Researcher: The target is D,D-heptose 1,7-bisphosphate phosphatase from Alteromonadaceae, and the binder is a 93-residue minibinder.

Target sequence: MNKALFLDRDGVINVNHGYVHLTTDFEFIDGIFDLVQRANEQGYKVIVVTNQSGIGRGMYTEADFERLSAWMVSQFAEKSAVIDDVLFCPHHPEAKLEQYRQVCECRKPKAGMLITAAVKHDISLANSIMVGDKLSDMEAAMTAGLGHAVWFNIECEDANKKSALALTATSRLSGKTSIAVTHSLSTILAR

Starting binder: QKEEYFKKRREIRKQLDKATTEEEMLELAKEQLPIVTKLVDDDDDDDDDDDILKATLEFLDDVQEMPKGKDPELKKAIRKLEFIVFERYFLNQ

The two are predicted to dock like this:
Amino acid sequence: MNKALFLDRDGVINVNHGYVHLTTDFEFIDGIFDLVQRANEQGYKVIVVTNQSGIGRGMYTEADFERLSAWMVSQFAEKSAVIDDVLFCPHHPEAKLEQYRQVCECRKPKAGMLITAAVKHDISLANSIMVGDKLSDMEAAMTAGLGHAVWFNIECEDANKKSALALTATSRLSGKTSIAVTHSLSTILAR
Amino acid sequence: QKEEYFKKRREIRKQLDKATTEEEMLELAKEQLPIVTKLVDDDDDDDDDDDILKATLEFLDDVQEMPKGKDPELKKAIRKLEFIVFERYFLNQ
């Protein structure tokens, strides 16, 4: 079975300006290219899993998202960094567009995108890592039974010594997911 | 109580979904974050309550998807709720 680095997009790959769907609004976060390179070097498949409720709200289309995603993947490839897949959830229970108005299994904090990627790519979730900037990413990882999850919390400043806190949390369901908190992508899969 | 939390959460969600401009959405979020934070902080501490956790995470996700999320007061309010939820539901005791 393969191991994977699962990445949220908004807040991990690009700055979360809200409903980012155009390349001109896509600002890469410092350290993300090197993180993906380290994951490649260490034998992780790299899979993006992102909630995109802007689609169901009618702000942009699946085609717009897919075009942006192809461009994003090509930017990583230009830096010799491979993204193996991009999964997304366009649904929301209060979506403006009826075809996306639903309570689905894929929108984080549910685990559906992680489970779908694991089946598609033959991934051992227990040997895999999730990186996200939101607690729904942490909950999705715990529900899916990932071995590790990282809460990337760049705005938790703490001036204080807390900026490099590493905390361990136990999954409420099985006690098997360890959670760390970091303010820098450079600490993840560090060489 | 859980029932009162979910009634309030549904009202908050309906208000957010009716907002028609980014500014209206941001103002509603600023008003609602302290309300949700107090509901989570005041809830019964001795229960493992996945339903409250999941509804709170959905609220956080909705607010964090909003444009103009760079407002310092909004960021501070989001962080406060996030650390309360993290400490209550994710850390080992």

What is the site like?

Modeller: It combines a hydrophobic patch around the target's L135 and W151 with a polar region around its S53, H92 and R107. Every structure and outcome here is computed, and none is measured.

Researcher: What do P34A and L57I do to the starting binder?

Modeller: Predicted affinity rises, and both substitutions enter the running best. Position 34, in helix 2, has no stable target contact either way. In helix 3, I57 keeps leucine's packing on the target's P109, L135 and S136 but leaves E139. Binder E58 now reaches P109, and binder Y89 hydrogen-bonds to E139. The fit may be snugger, though neither substitution can be credited alone.

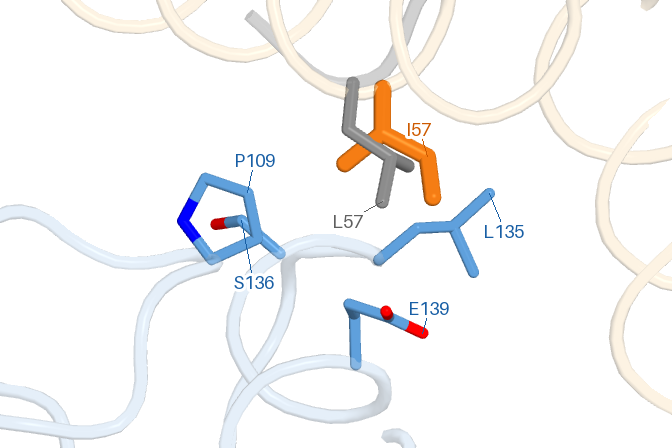
L57I beside target P109, L135, S136 and E139, with the old side chain gray, the new one orange and target residues blue. The close-ups each come from a single predicted structure, whose polar contacts are dashed; the text goes by what most predictions agree on, which may be fewer bonds.

Researcher: What about D62N with K75I?

Modeller: The pair is predicted to be damaging. In helix 3, N62 still hydrogen-bonds to target H92, but its salt bridge to target R107 becomes a hydrogen bond. In helix 4, I75 gives up lysine's salt bridge to target E155. Lost charge pairing is the likely cost.

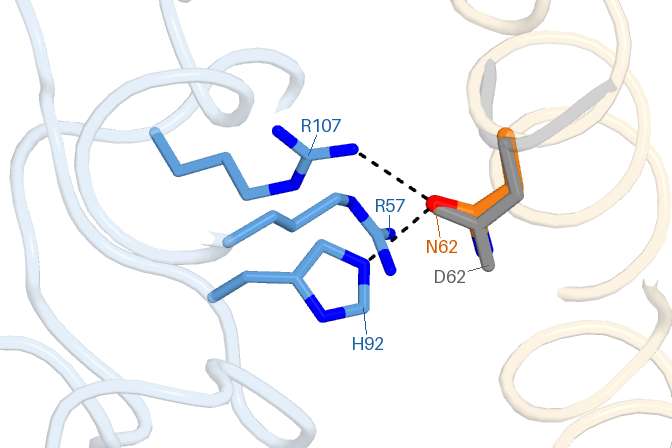
D62N with target R57, H92 and R107.

Researcher: And V85S with Y89H, both in helix 4?

Modeller: Predicted affinity falls. Valine rests against target L135, which the small, polar serine only grazes. H89 keeps the hydrogen bond to target E139 but loses tyrosine's packing there and its contacts with target R172. Binder E82 also leaves L135, so thinner cover of that leucine may matter.

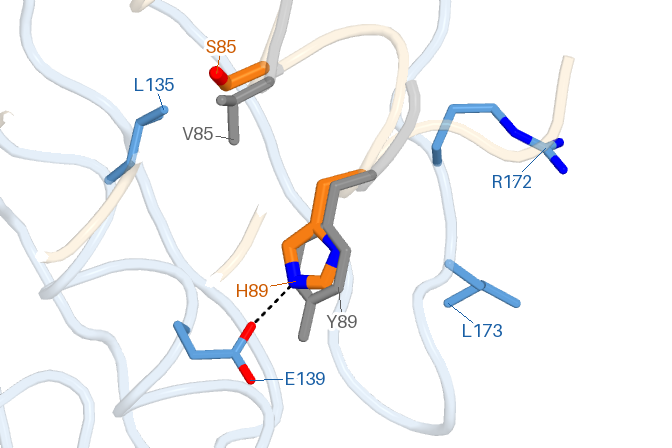
V85S and Y89H near target L135, E139 and R172.

Researcher: How do E82V and Y89I fare?

Modeller: They are predicted to be severely damaging. In the running best, E82 lies against target L135 and W151, while Y89 engages target E139 and R172. Shorter, branched side chains might not reach as far and can strain a helix, but the variant has no reliable pose to confirm that.

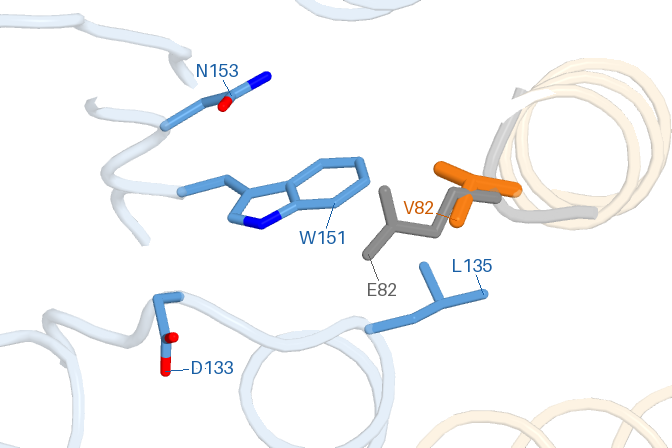
E82V with target D133, L135, W151 and N153.

Researcher: What happens with P67L and E87P?

Modeller: Predicted affinity falls sharply. The loop residue P67 sits on target G18 and Y19, and E87 forms a salt bridge with target K162. Neither replacement holds a contact, and binder D17 loses its salt bridge to target R57. Proline lacks a backbone amide hydrogen, so it may also distort helix 4.

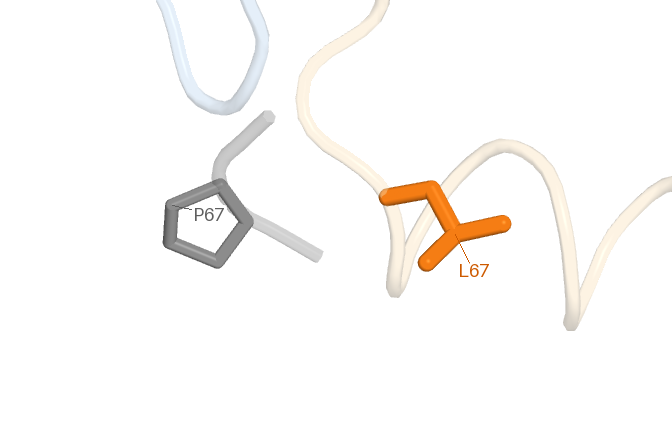
P67L, with the old binder overlaid on the new pose and no target residue near enough to draw.

Researcher: Suppose the step is E65Y with F90Y?

Modeller: That is predicted to be very damaging. In helix 3, Y65 contacts target Y19, S53 and R57, but glutamate's hydrogen bond to S53 and salt bridge to R107 disappear. In helix 4, Y90 hydrogen-bonds to target E139 and touches R172 while leaving M138 and I179. The new contacts apparently cannot replace the charge pair and hydrophobic packing.

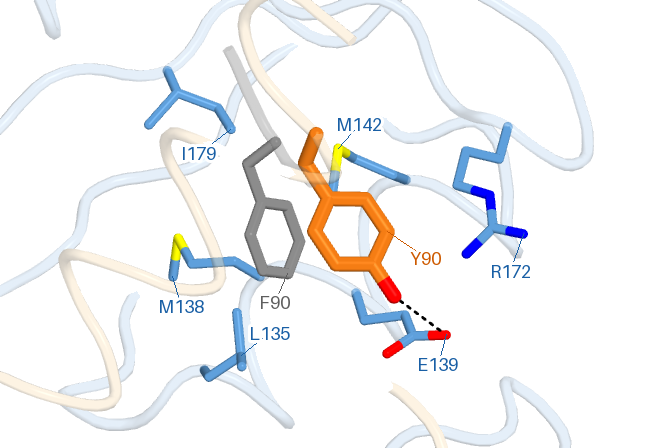
F90Y among target L135, M138, E139, M142, R172 and I179.

Researcher: What of Q64T and F86M?

Modeller: They are predicted to be tolerated, with no clear change, so the running best stays. In helix 3, T64 leaves target K134 but keeps the hydrogen bond to target N16, which uses the binder's backbone. In helix 4, M86 retains target W151 and I179 while losing L135 and V181, suggesting that partial hydrophobic cover suffices here. Binder R79 also loses its salt bridge to target E155.

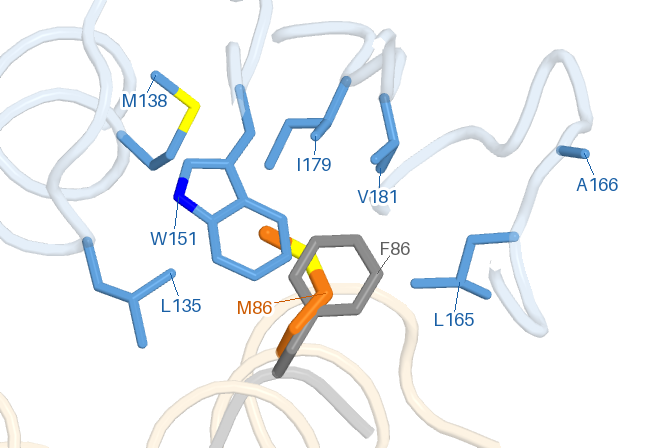
F86M near target L135, W151, I179 and V181.

Researcher: And E65K together with R79K?

Modeller: Predicted affinity falls a long way. K65 puts a positive charge beside target R107, where glutamate forms a salt bridge, and loses the bond to target S53. In helix 4, K79 only brushes target E155. Since the previous step loses that bridge harmlessly, the charge reversal at 65 is the likelier culprit.

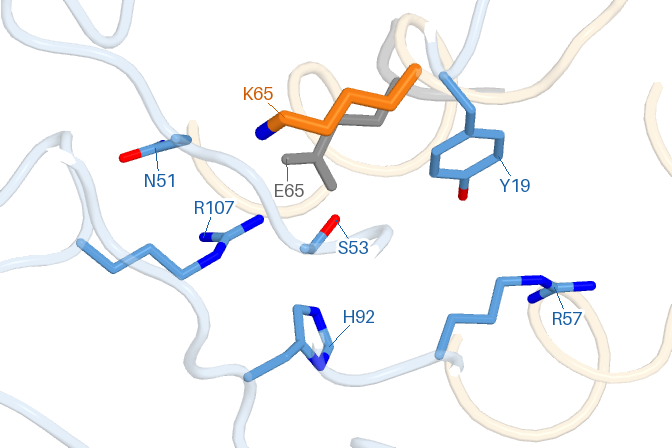
E65K with target Y19, N51, S53 and R107.

Researcher: What if R79K comes with Y89R?

Modeller: This step is predicted to be damaging. K79 switches from target E155 to D133, and R89 forms a salt bridge with target E139 but lacks tyrosine's packing. The pose shifts, pulling binder D17 off target R57 and E94, and binder I57 off P109. Those losses may outweigh the new charge pairs.

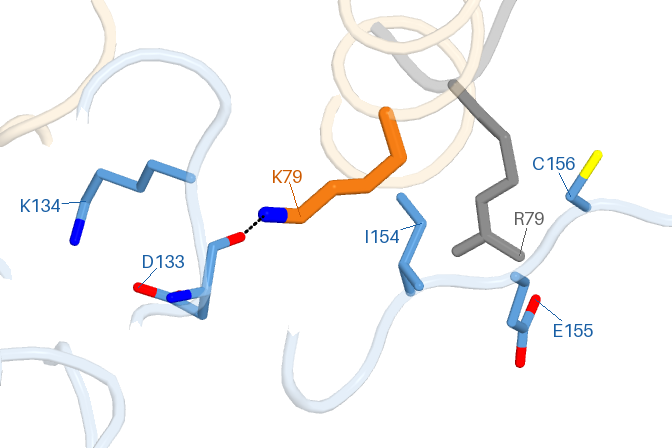
R79K near target D133, K134 and E155.

Researcher: How about K68I with F86Y?

Modeller: Predicted affinity holds about level, and neither is kept. The loop residue K68 only skims target N16 and H17, so isoleucine has little to lose. Y86 leaves target I179 but stays on L135, W151 and V181, as expected from a similar aromatic ring.

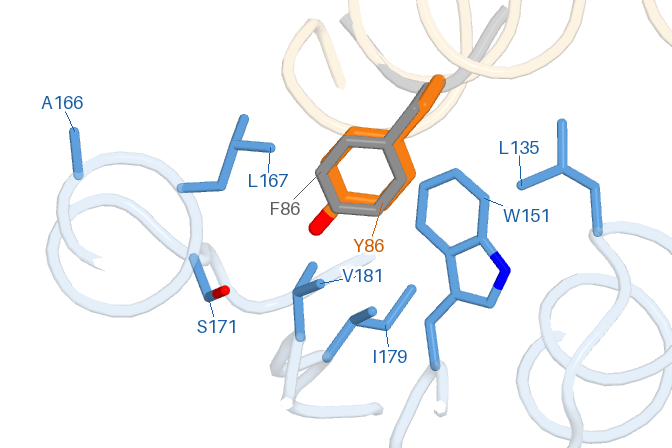
F86Y with target L135, W151, I179 and V181.

Researcher: What do D61N and N92L do?

Modeller: Both together are predicted to be tolerated, leaving the running best unchanged. In helix 3, N61 keeps the hydrogen bond to target S136 and adds bonds to target N51 and the K108 backbone, so a neutral amide seems sufficient. Near the binder's end, position 92 loses only a faint touch on target R172.

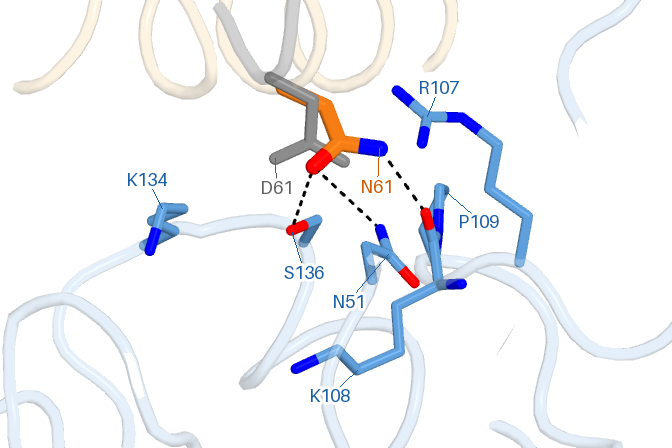
D61N among target N51, K108 and S136.

Researcher: And D17F with K68P?

Modeller: They are predicted to be advantageous and join the running best. In helix 1, aspartate pairs with target R57 but sits near the like-charged E94. F17 removes that repulsion, lies against target R57, H92, E94 and A95, and hydrogen-bonds to R57 through its backbone. Binder R13 and K14 settle on target P93 and E94, respectively. P68 rests on target H17 and may stiffen its loop. Either substitution could contribute.

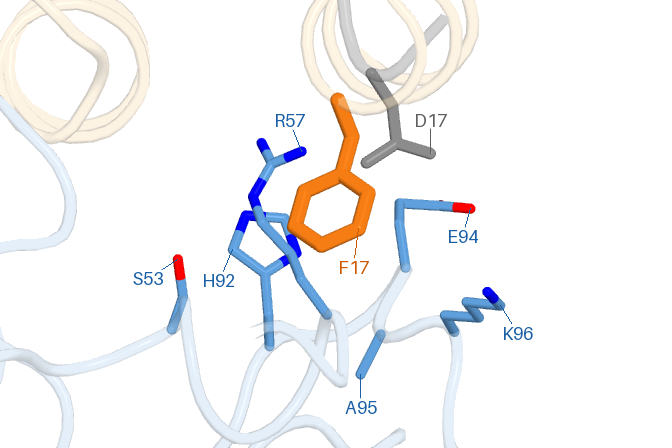
D17F with target R57, H92, E94 and A95.

Researcher: What comes of Q64M with Y89R?

Modeller: Predicted affinity is essentially unchanged, so neither carries forward. M64 keeps the backbone bond to target N16 and lies along D133 and K134. R89 pairs with target E139, though close to the positive R172. Tyrosine therefore seems replaceable in this setting, and the earlier fall with Y89R may depend on R79K or the shifted pose.

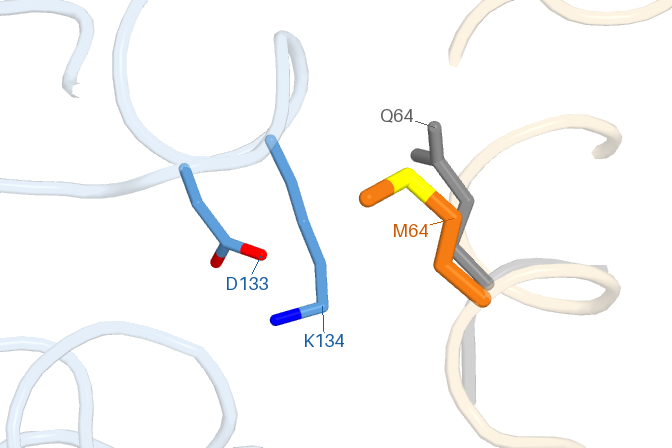
Q64M beside target D133 and K134.

Researcher: What about L16Q and E87R?

Modeller: They are predicted to be damaging. In the current pose, neither position 16 in helix 1 nor position 87 in helix 4 holds a target contact, before or after. The contacts do not explain this result.

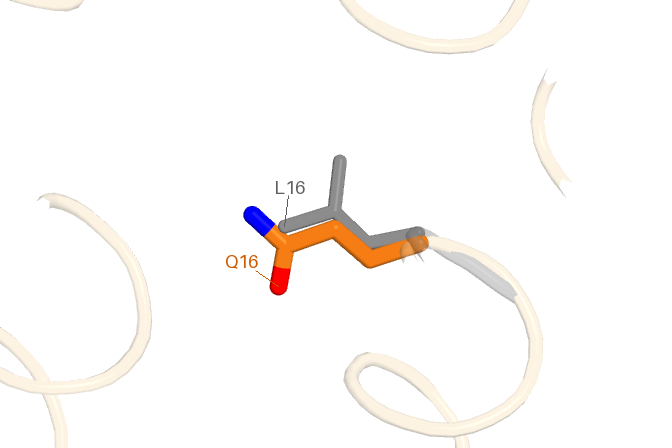
L16Q, with no target residue close enough to draw.

Researcher: And F17R with K75I?

Modeller: Predicted affinity falls. R17 only grazes target H92, P93 and E94, losing the ring's broad packing, and binder R13 and K14 lose their contacts too. I75 again forfeits the salt bridge to target E155. Both losses plausibly matter, but this step cannot separate them.

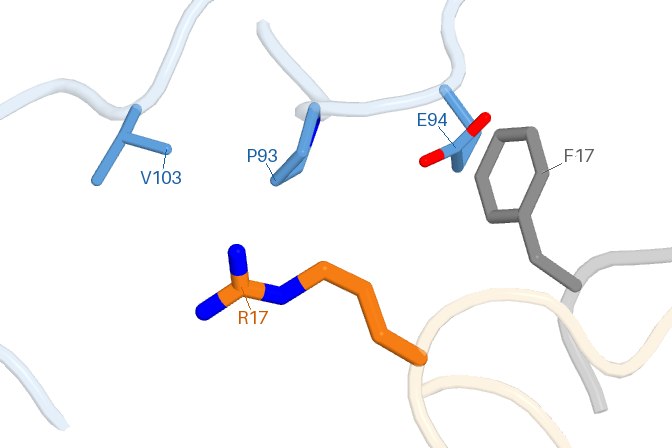
F17R near target P93, E94 and V103, with the old binder overlaid on the new pose.

Researcher: Which design is best overall?

Modeller: The one carrying D17F, P34A, L57I and K68P. Its predicted affinity is far above the starting binder's, and its interface is modelled with confidence.

Final binder: QKEEYFKKRREIRKQLFKATTEEEMLELAKEQLAIVTKLVDDDDDDDDDDDILKATIEFLDDVQEMPPGKDPELKKAIRKLEFIVFERYFLNQ

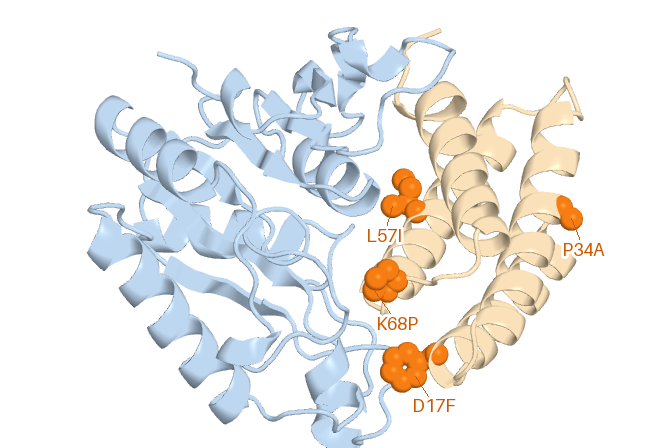
The final complex, with the target pale blue, the binder pale orange and side chains differing from the start as orange spheres.

Researcher: So what does this target want from a binder?

Modeller: The predictions favor hydrophobic cover around target L135 and W151, supplied by binder I57, V85, F86, F90 and the carbon chain of E82. Methionine or tyrosine also serves at 86. Position 89 favors a long side chain that bonds to target E139.

In the polar region, they favor acidic binder residues at 62 and 65 facing target R107, and a hydrogen-bonding side chain at 61. Position 64 is permissive. They also favor an aromatic ring at 17 against target R57 and H92, prolines at 67 and 68 against the loop carrying target Y19, and lysine at 75 opposite target E155.

Because the substitutions come in pairs, these preferences are inferences. The predictions argue against removing or reversing the charges facing R107, shrinking the side chains over L135, and placing proline within helix 4.